# Fitting a helical minibinder to the surface of ClpS

The surface covered by this binder includes the N-terminal segment and two helical stretches of ClpS, the adapter protein of a bacterial ATP-dependent Clp protease. It mixes leucines and aromatic rings with acidic and basic side chains. The binder is an 84-residue miniprotein of three helices.

Target sequence: MANLNDWLNLEPLAEDQTRRAVKPPSLYSVILNNDDYTPMEFVIEVLQTFFAYDIERATQLMLTVHYKGKAVCGVFTAEVAETKVALINRYARDNEHPLLCTLEKA

Starting binder sequence: MSAEEKSRRLRKMLRFLDEELGYLARRGANNPEVAGKDLLATLQKHMRYIGIPEEELSPELYEEIERVLEGWRRIRREWRRRNQ

The two are predicted to dock like this:
């Protein structure tokens, strides 16, 4: 049987020898934008697959995208945010949806 | 969702993540610990979303998943070697 958690069994980061001063991380918001063509079910799939939302919260956030035009789906460091945006946009295009994910400095 | 549909969707996601692994390797820009964790978490969340427990994996799908994970381990090993 696959042990899908082998990668996640990484050692914790070394105890924080660099915490001498708080260095503020550059944080970025990952944003989903509304369009007239992407099915609501696909937006829910994206929220559950690429973020840690259960169905109730994913549905609420999908409705925010629909009625408010966009929603912040998470806040991450630059590397993680860039990866999420790239993954989500490519996933949407592979599934032939125009859903647009963007980032902006938080 | 039927077992056939679950398998089709999982295979599609697995091909997608395999391609992303190749892209990350060519860039060399991202820390593979961070990127690899995100790709693995994405796979796990997708399996949960489509409702496919590990015991329902066909031998072929199981082998495909293991091949992707080994590719990620190779990227991690190479990155660690370069950063010694």
């Amino acid at each position: 049987m696959a042990n899908l958690n082998d990668w996640l069994n990484l050692e914790p980061l070394a105890e924080d020898q660099t915490r001498r001063a708080v260095k503020p991380p550059s944080l970025y918001s990952v944003i989903l934008n509304n369009d007239d063509y992407t099915p609501m079910e696909f937006v829910i799939e994206v929220l559950q697959t690429f973020f840690a939302y259960d169905i109730e919260r994913a549905t609420q956030l999908m409705l925010t995208v629909h009625y408010k035009g966009k929603a912040v789906c998470g806040v991450f460091t630059a590397e993680v945010a860039e990866t999420k945006v790239a993954l989500i946009n490519r996933y949407a295009r592979d599934n032939e949806h125009p859903l647009l994910c963007t980032l902006e400095k938080a | 969702m039927s077992a056939e549909e679950k398998s089709r969707r999982l295979r599609k996601m697995l091909r997608f993540l395999d391609e992303e692994l190749g892209y990350l390797a060519r860039r060399g820009a991202n820390n593979p610990e961070v990127a690899g964790k995100d790709l693995l978490a994405t796979l796990q969340k997708h399996m949960r979303y489509i409702g496919i427990p590990e015991e329902e994996l066909s031998p072929e799908l199981y082998e495909e998943i293991e091949r992707v994970l080994e590719g990620w381990r190779r990227i991690r090993r190479e990155w660690r070697r370069r950063n010694q």

All structures and binding effects described here come from computation rather than measurement. Each design is built from the best one so far, called the reference, and is compared with it. Swaps always refer to binder residues, and they are carried forward only when their design becomes the reference.

## Contacts along the three binder helices

With Tyr49→Pro/Arg76→Val, the modelled interface deteriorates sharply relative to the starting binder. Tyr49, in helix 2, lies against target Glu45 and Gln48 in the reference, while Arg76, in helix 3, rests on target Trp7. The variant has no reliable placement on ClpS. Proline removes the ring and cannot donate a helical backbone hydrogen bond, which makes it a plausible cause, although the two swaps are not separated.

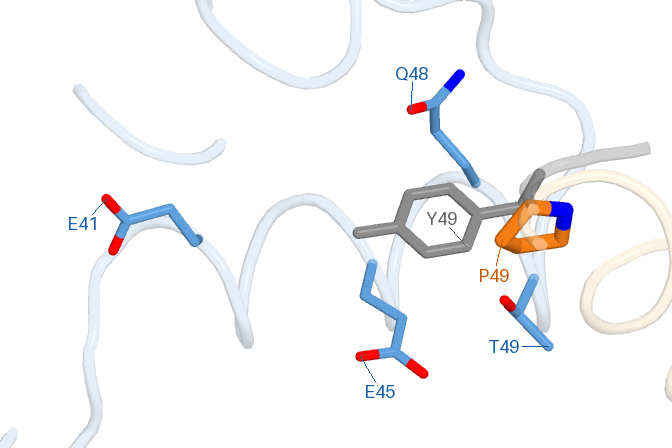
Tyr49→Pro overlaid on the reference pose, with the old side chain gray, the new one orange, and target Glu41, Glu45, Gln48 and Thr49 blue. Only one of the repeated predictions is pictured each time, with dashes for its possible hydrogen bonds; the text follows the consensus of the predictions, so the two can differ.

Phe16→Ser/Glu54→Leu comes out far behind in the prediction. The Phe16 ring of helix 1 normally spans target Leu87, Arg90 and Tyr91, and Glu54, in a loop, meets target Leu4. No dependable complex emerges after the swaps. Serine is probably too small and polar to cover the same patch, but the loop change may contribute.

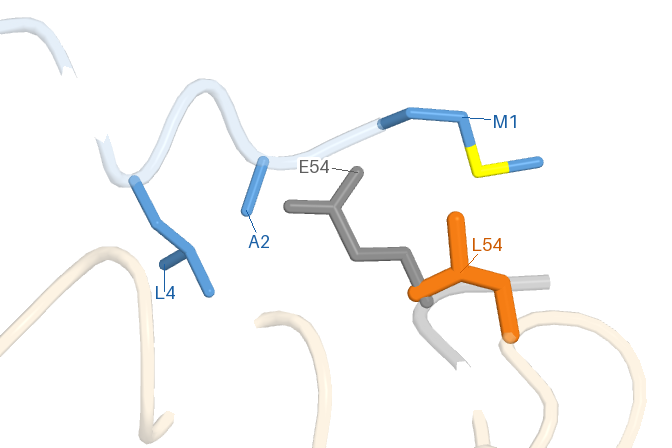
Glu54→Leu on the reference pose, beside target Met1, Ala2 and Leu4.

The modelled interaction gets much weaker with Arg9→Phe/Phe16→Arg/Tyr23→Asp. All three positions lie in helix 1, where Arg9 forms a salt bridge to target Glu45, and Phe16 and Tyr23 both touch target Arg90. The new contacts are uncertain. Phenylalanine cannot preserve the salt bridge, and arginine at 16 would bring positive charge near target Arg90, but neither liability is tested alone.

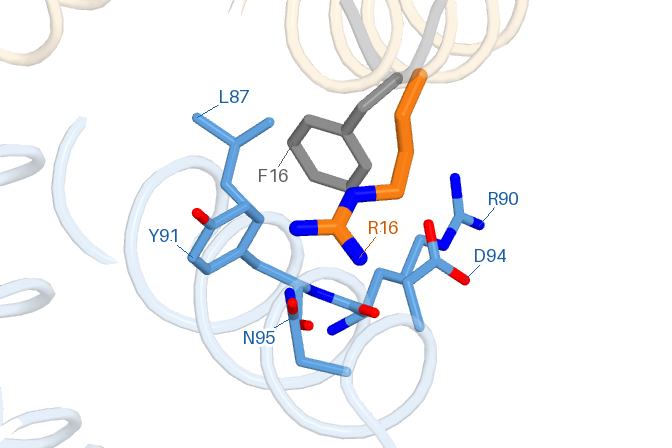
Phe16→Arg on the reference pose, among target Leu87, Arg90, Tyr91, Asp94 and Asn95.

Lys45→Glu/Ile65→Glu also falls far behind in the prediction. Lys45, in helix 2, contacts target Thr49 and Ala52 near the like charge of target Lys84, and Ile65, in helix 3, grazes target Leu4. Reversing the lysine's charge looks reasonable, yet the variant cannot be positioned with confidence. A carboxylate in place of the hydrophobic isoleucine may disturb the binder's own packing.

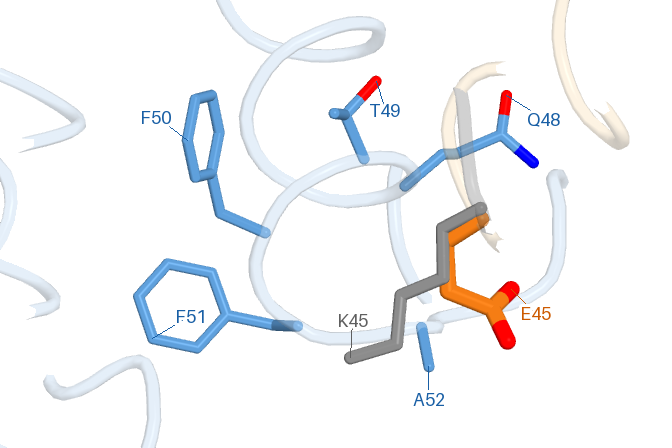
Lys45→Glu beside target Gln48, Thr49, Phe50, Phe51 and Ala52.

## Around the target helix bearing Lys84 and Arg90

With Asp38→Glu, the modelled interface improves greatly, and this design becomes the reference. Asp38, in helix 2, only brushes target Thr83 and Lys84. Glu38 lies against both, reaches target Val80 and forms a salt bridge with Lys84. The charge is unchanged, so the benefit probably comes from the reach of one extra methylene group. Elsewhere, binder Val34 meets target Glu79, binder Leu40 meets target Leu10, and binder Arg76 pairs with target Glu11, while binder Gln44 loses its hydrogen bond to target Asn5.

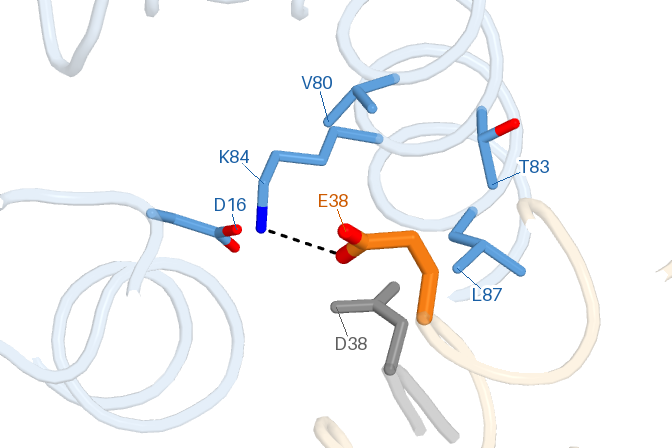
Asp38→Glu with target Asp16, Val80, Thr83, Lys84 and Leu87.

Gly36→Ala leaves the prediction about level. Neither residue at this helix 2 position makes lasting contact with ClpS. Binder Leu40 gains contact with target Leu8, while polar links to target Asn95 and Glu11 disappear. Alanine generally suits a helix better than glycine, but that brings no evident advantage here.

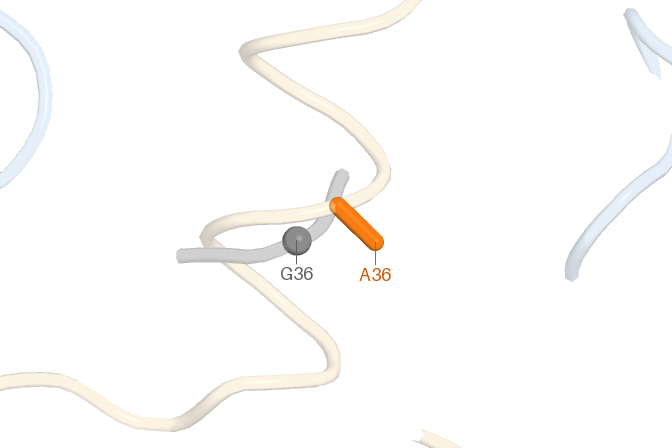
Gly36→Ala, with no target residue close enough to be drawn.

Glu20→Pro makes the modelled interaction much weaker. Glu20, in helix 1, lies along target Leu87 and Arg90 and forms a salt bridge with the arginine. Proline keeps only the Leu87 contact, and the distant bridge from binder Arg76 to target Glu11 also goes. The lost contacts may matter, but proline also tends to distort a helix, so this result does not establish a need for negative charge.

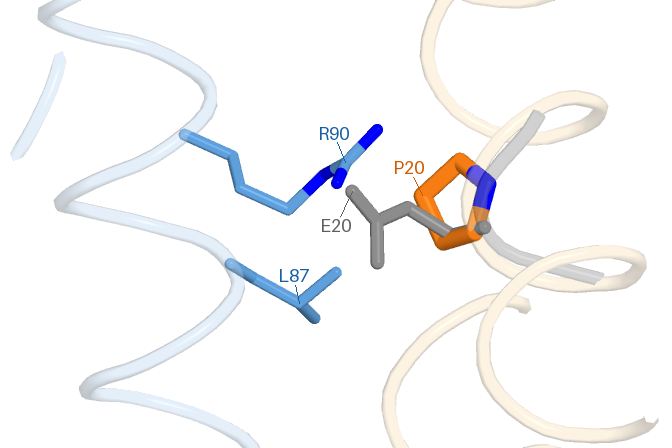
Glu20→Pro facing target Leu87 and Arg90.

For Phe16→Tyr/Glu20→Leu, the modelled interface deteriorates severely. Both original side chains cover target Leu87 and Arg90, and Phe16 also touches target Tyr91. The variant yields no trustworthy arrangement. Tyrosine's hydroxyl may be awkward to bury, and leucine cannot pair with the arginine's charge, but their contributions remain unresolved.

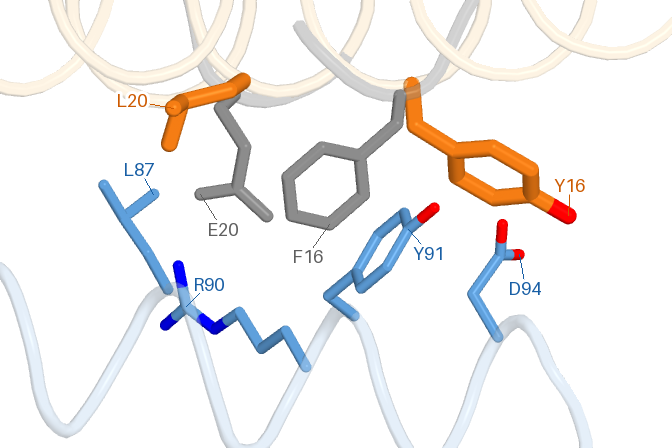
Phe16→Tyr/Glu20→Leu on the reference pose, near target Leu87, Arg90, Tyr91 and Asp94.

## The patch around target Thr49 and Phe50

The design carrying Thr42→Asn/Arg73→Met comes out far behind in the prediction. In the reference, Thr42 of helix 2 sits against target Phe50, whereas Arg73 of helix 3 only skims target Trp7. The variant's placement is too uncertain to assign contacts. Asparagine lacks threonine's methyl group and may fit the ring poorly, though an effect of the methionine cannot be excluded.

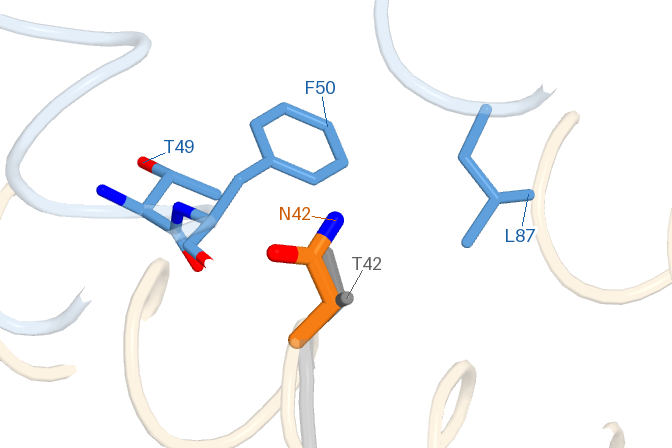
Thr42→Asn on the reference pose, next to target Thr49, Phe50 and Leu87.

Asn31→Ser/Lys45→Gly/Arg76→Val comes out ahead in the prediction, and all three swaps join Glu38 in the new reference. In the loop after helix 1, Ser31 hydrogen-bonds to target Glu79, which Asn31 scarcely reaches. Gly45 gives up the lysine's packing against target Thr49 and Ala52, keeping only light contact with Gln48 and Thr49, but it removes a positive charge near target Lys84. Val76 exchanges the salt bridge to target Glu11 for nonpolar contact with target Leu10.

The binder also shifts, restoring the hydrogen bond from its Gln44 to target Asn5, while its Leu40 leaves target Leu10 and its Ile65 leaves target Trp7. Better hydrogen bonding, reduced repulsion and new packing could each contribute.

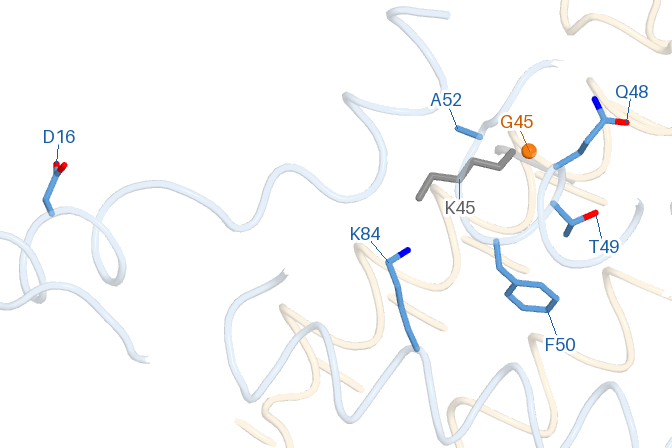
Lys45→Gly among target Gln48, Thr49, Phe50, Ala52 and Lys84.

After Thr42→His, the modelled interaction is essentially unchanged. Histidine keeps the contact with target Phe50. Helix 1 gains contacts with target Thr49, Phe50 and Thr83, while binder Val34 leaves target Glu79 and Val80. A flat imidazole ring appears to be an acceptable partner for the target's phenylalanine, with the surrounding gains and losses perhaps cancelling.

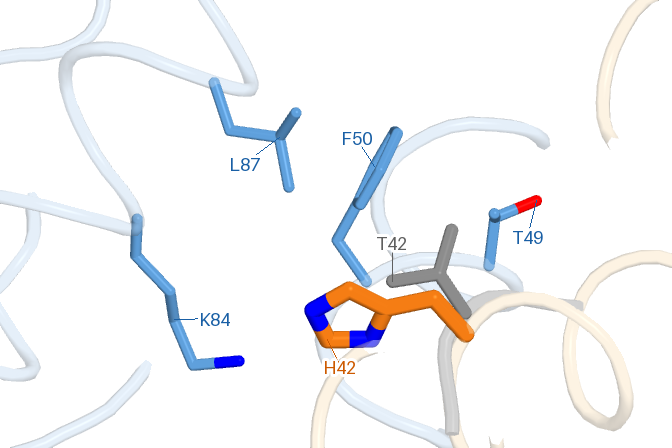
Thr42→His beside target Thr49, Phe50, Lys84 and Leu87.

The prediction stays about even with Val34→Ile/Ala41→Glu/Gly45→Asn, all in helix 2. Ile34 touches target Glu79 and Val80 just as valine does. Glu41 finds no steady partner, whereas alanine grazes target Thr49. Asn45 settles against target Thr49 and Ala52 and hydrogen-bonds to the Thr49 backbone. Polar groups must shed water to make such bonds, which may explain the lack of net gain.

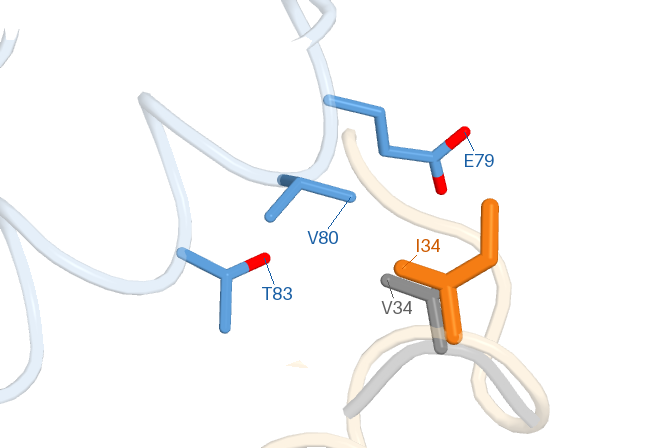
Val34→Ile against target Glu79, Val80 and Thr83.

## The helix 1 face and its neighbours

Phe16→Met/Glu20→Thr/Ser31→Asn roughly ties with the reference in the prediction. Met16 retains the ring's contacts with target Arg90 and Tyr91, though not Asp94. Thr20 keeps target Leu87 but loses Arg90, which now forms a salt bridge with binder Glu19. Asn31 gives up the hydrogen bond to target Glu79. Methionine seems able to supply the hydrophobic bulk at 16, and a neighbouring acid may compensate for the one removed at 20.

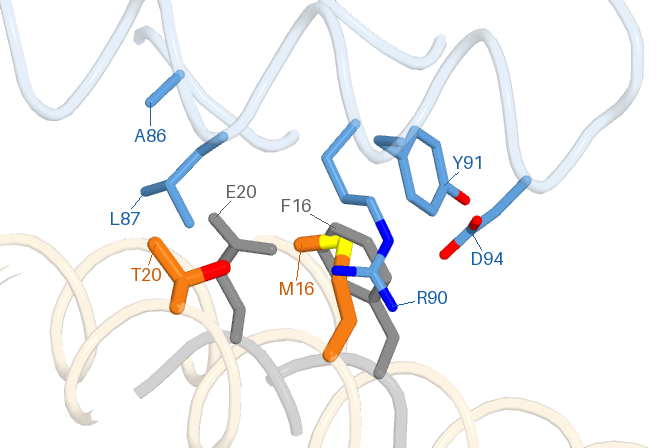
Phe16→Met/Glu20→Thr with target Ala86, Leu87, Arg90, Tyr91 and Asp94.

With Val34→Ile/Gln44→Lys, the modelled interface holds steady. Isoleucine again reproduces valine's contacts. Further along helix 2, Lys44 preserves glutamine's hydrogen bond to target Asn5 and adds contact with target Leu4. Both replacements seem to do the job of the originals, one as a branched hydrophobe and the other as a long hydrogen-bonding side chain.

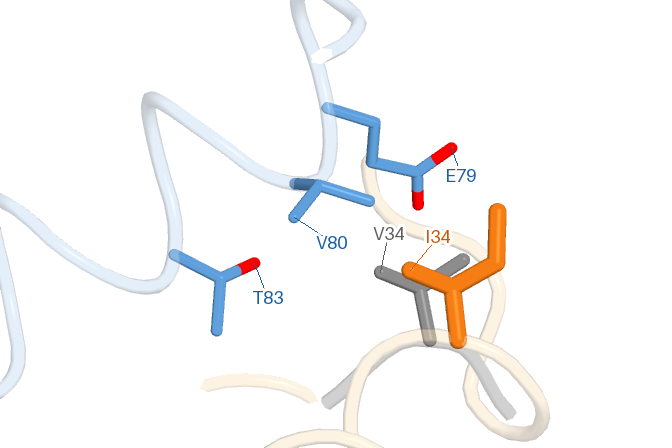
Val34→Ile beside target Glu79, Val80 and Thr83.

Tyr23→Phe/Glu66→Arg/Arg67→Glu makes little difference to predicted binding. Phe23 rests on target Arg90 as tyrosine does, suggesting that the hydroxyl is dispensable. In helix 3, Arg66 reaches target Trp7, whereas Glu66 has no stable partner on ClpS. Position 67 makes no lasting target contact in either form. The added tryptophan contact is not enough to advance this combination.

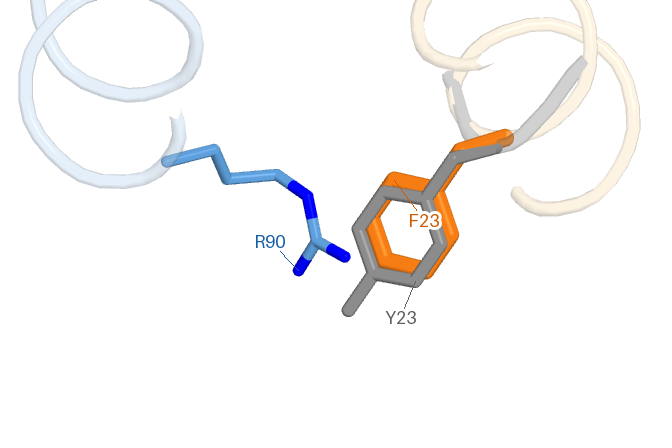
Tyr23→Phe next to target Arg90.

## The edges of the interface

Tyr23→Lys/Tyr49→Ala/Glu66→Ile comes out about level in the prediction. Lys23 replaces ring packing with a like charge near target Arg90. Ala49 keeps contact with target Gln48 but loses target Glu45, and Ile66 gains target Trp7. Gains may offset losses. The tolerance of alanine also suggests that the earlier Pro49 design suffers more from backbone disruption than from the missing ring.

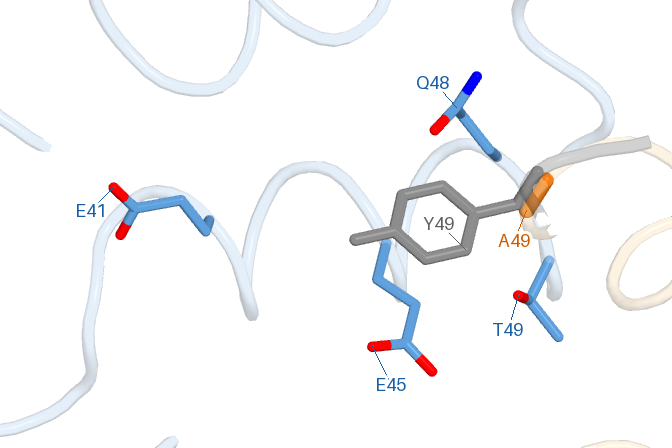
Tyr49→Ala near target Glu41, Glu45, Gln48 and Thr49.

The modelled interaction hardly changes with Arg80→Val. Near the end of helix 3, Arg80 hydrogen-bonds to the backbone of target Leu10, whereas the valine only brushes target Leu13. That bond apparently contributes little, perhaps because water can readily replace it.

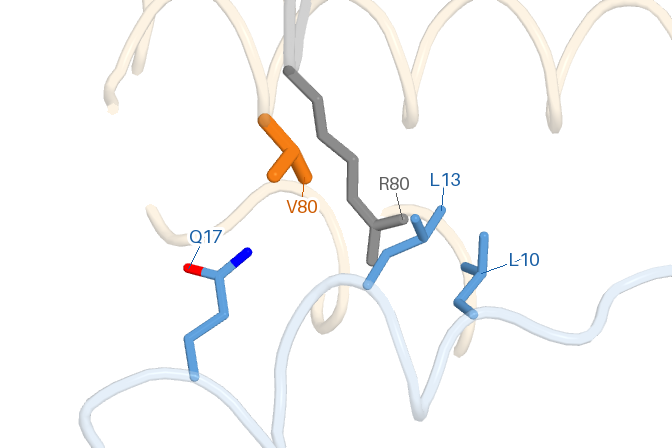
Arg80→Val with target Leu10, Leu13 and Gln17.

With Asn30→Val/Glu66→Arg, the modelled interaction gets stronger, and the design becomes the reference. In the loop after helix 1, Val30 trades asparagine's hydrogen bond to target Thr83 for packing against target Glu79. Arg66 again reaches target Trp7, whose ring suits a long cationic side chain. Binder Leu17 and Leu21 now meet target Leu87, and binder Leu24 meets target Ala86. Meanwhile, binder Glu20 loses its salt bridge, and binder Glu38 loses contact with target Val80 and Thr83.

The wider hydrophobic contact may outweigh these losses. Arg66 also occurs in an earlier, level design, which hints at a role for Val30, but neither swap is tested alone.

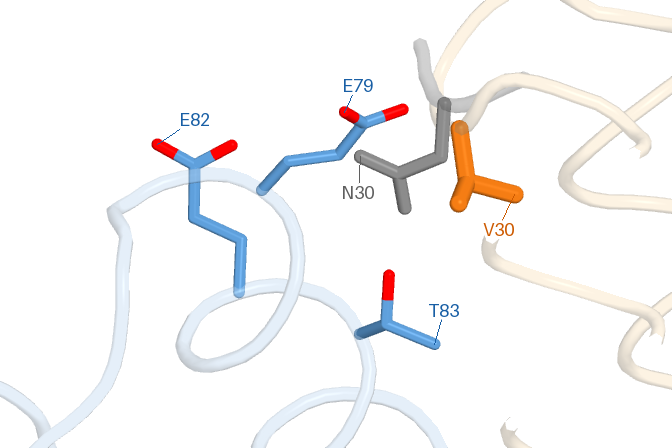
Asn30→Val beside target Glu79, Glu82 and Thr83.

## The whole interface

The best design overall carries Asn30→Val/Asn31→Ser/Asp38→Glu/Lys45→Gly/Glu66→Arg/Arg76→Val. It comes out far ahead of the starting binder in the prediction, with a confidently modelled interface.

Final binder sequence: MSAEEKSRRLRKMLRFLDEELGYLARRGAVSPEVAGKELLATLQGHMRYIGIPEEELSPELYEEIRRVLEGWRRIVREWRRRNQ

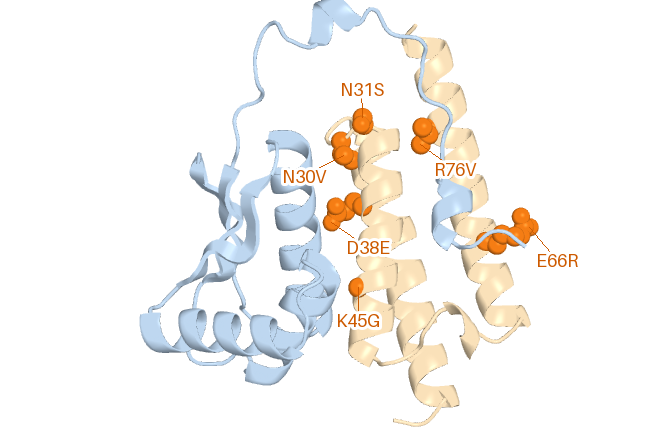
The whole final complex, with ClpS pale blue, the binder pale orange, and side chains that differ from the start as orange spheres.

The predictions favor an acid at binder position 38 long enough to reach target Lys84, the only gain traced to a single swap. On helix 1, they favor hydrophobic coverage of target Leu87, Arg90 and Tyr91, with phenylalanine or possibly methionine at 16, supported by Met13, Leu17 and Leu21. Binder position 42 accepts threonine or histidine against target Phe50. In the best model, binder Leu40, Met47, Tyr62, Ile65 and Leu69 surround target Leu4 with nonpolar surface, and binder Arg9 pairs with target Glu45.

Other preferences rest on combined swaps: valine at 30 and serine at 31 facing target Glu79, an uncharged residue at 45, arginine at 66 against target Trp7, and valine at 76 against target Leu10. Binder positions 23, 34, 36, 44 and 80 allow some variation.

The predictions argue against proline within the contacting helices, most clearly at binder position 20. Less certainly, because other swaps accompany them, they disfavor serine, arginine or tyrosine at 16, asparagine at 42, and an acid at 65.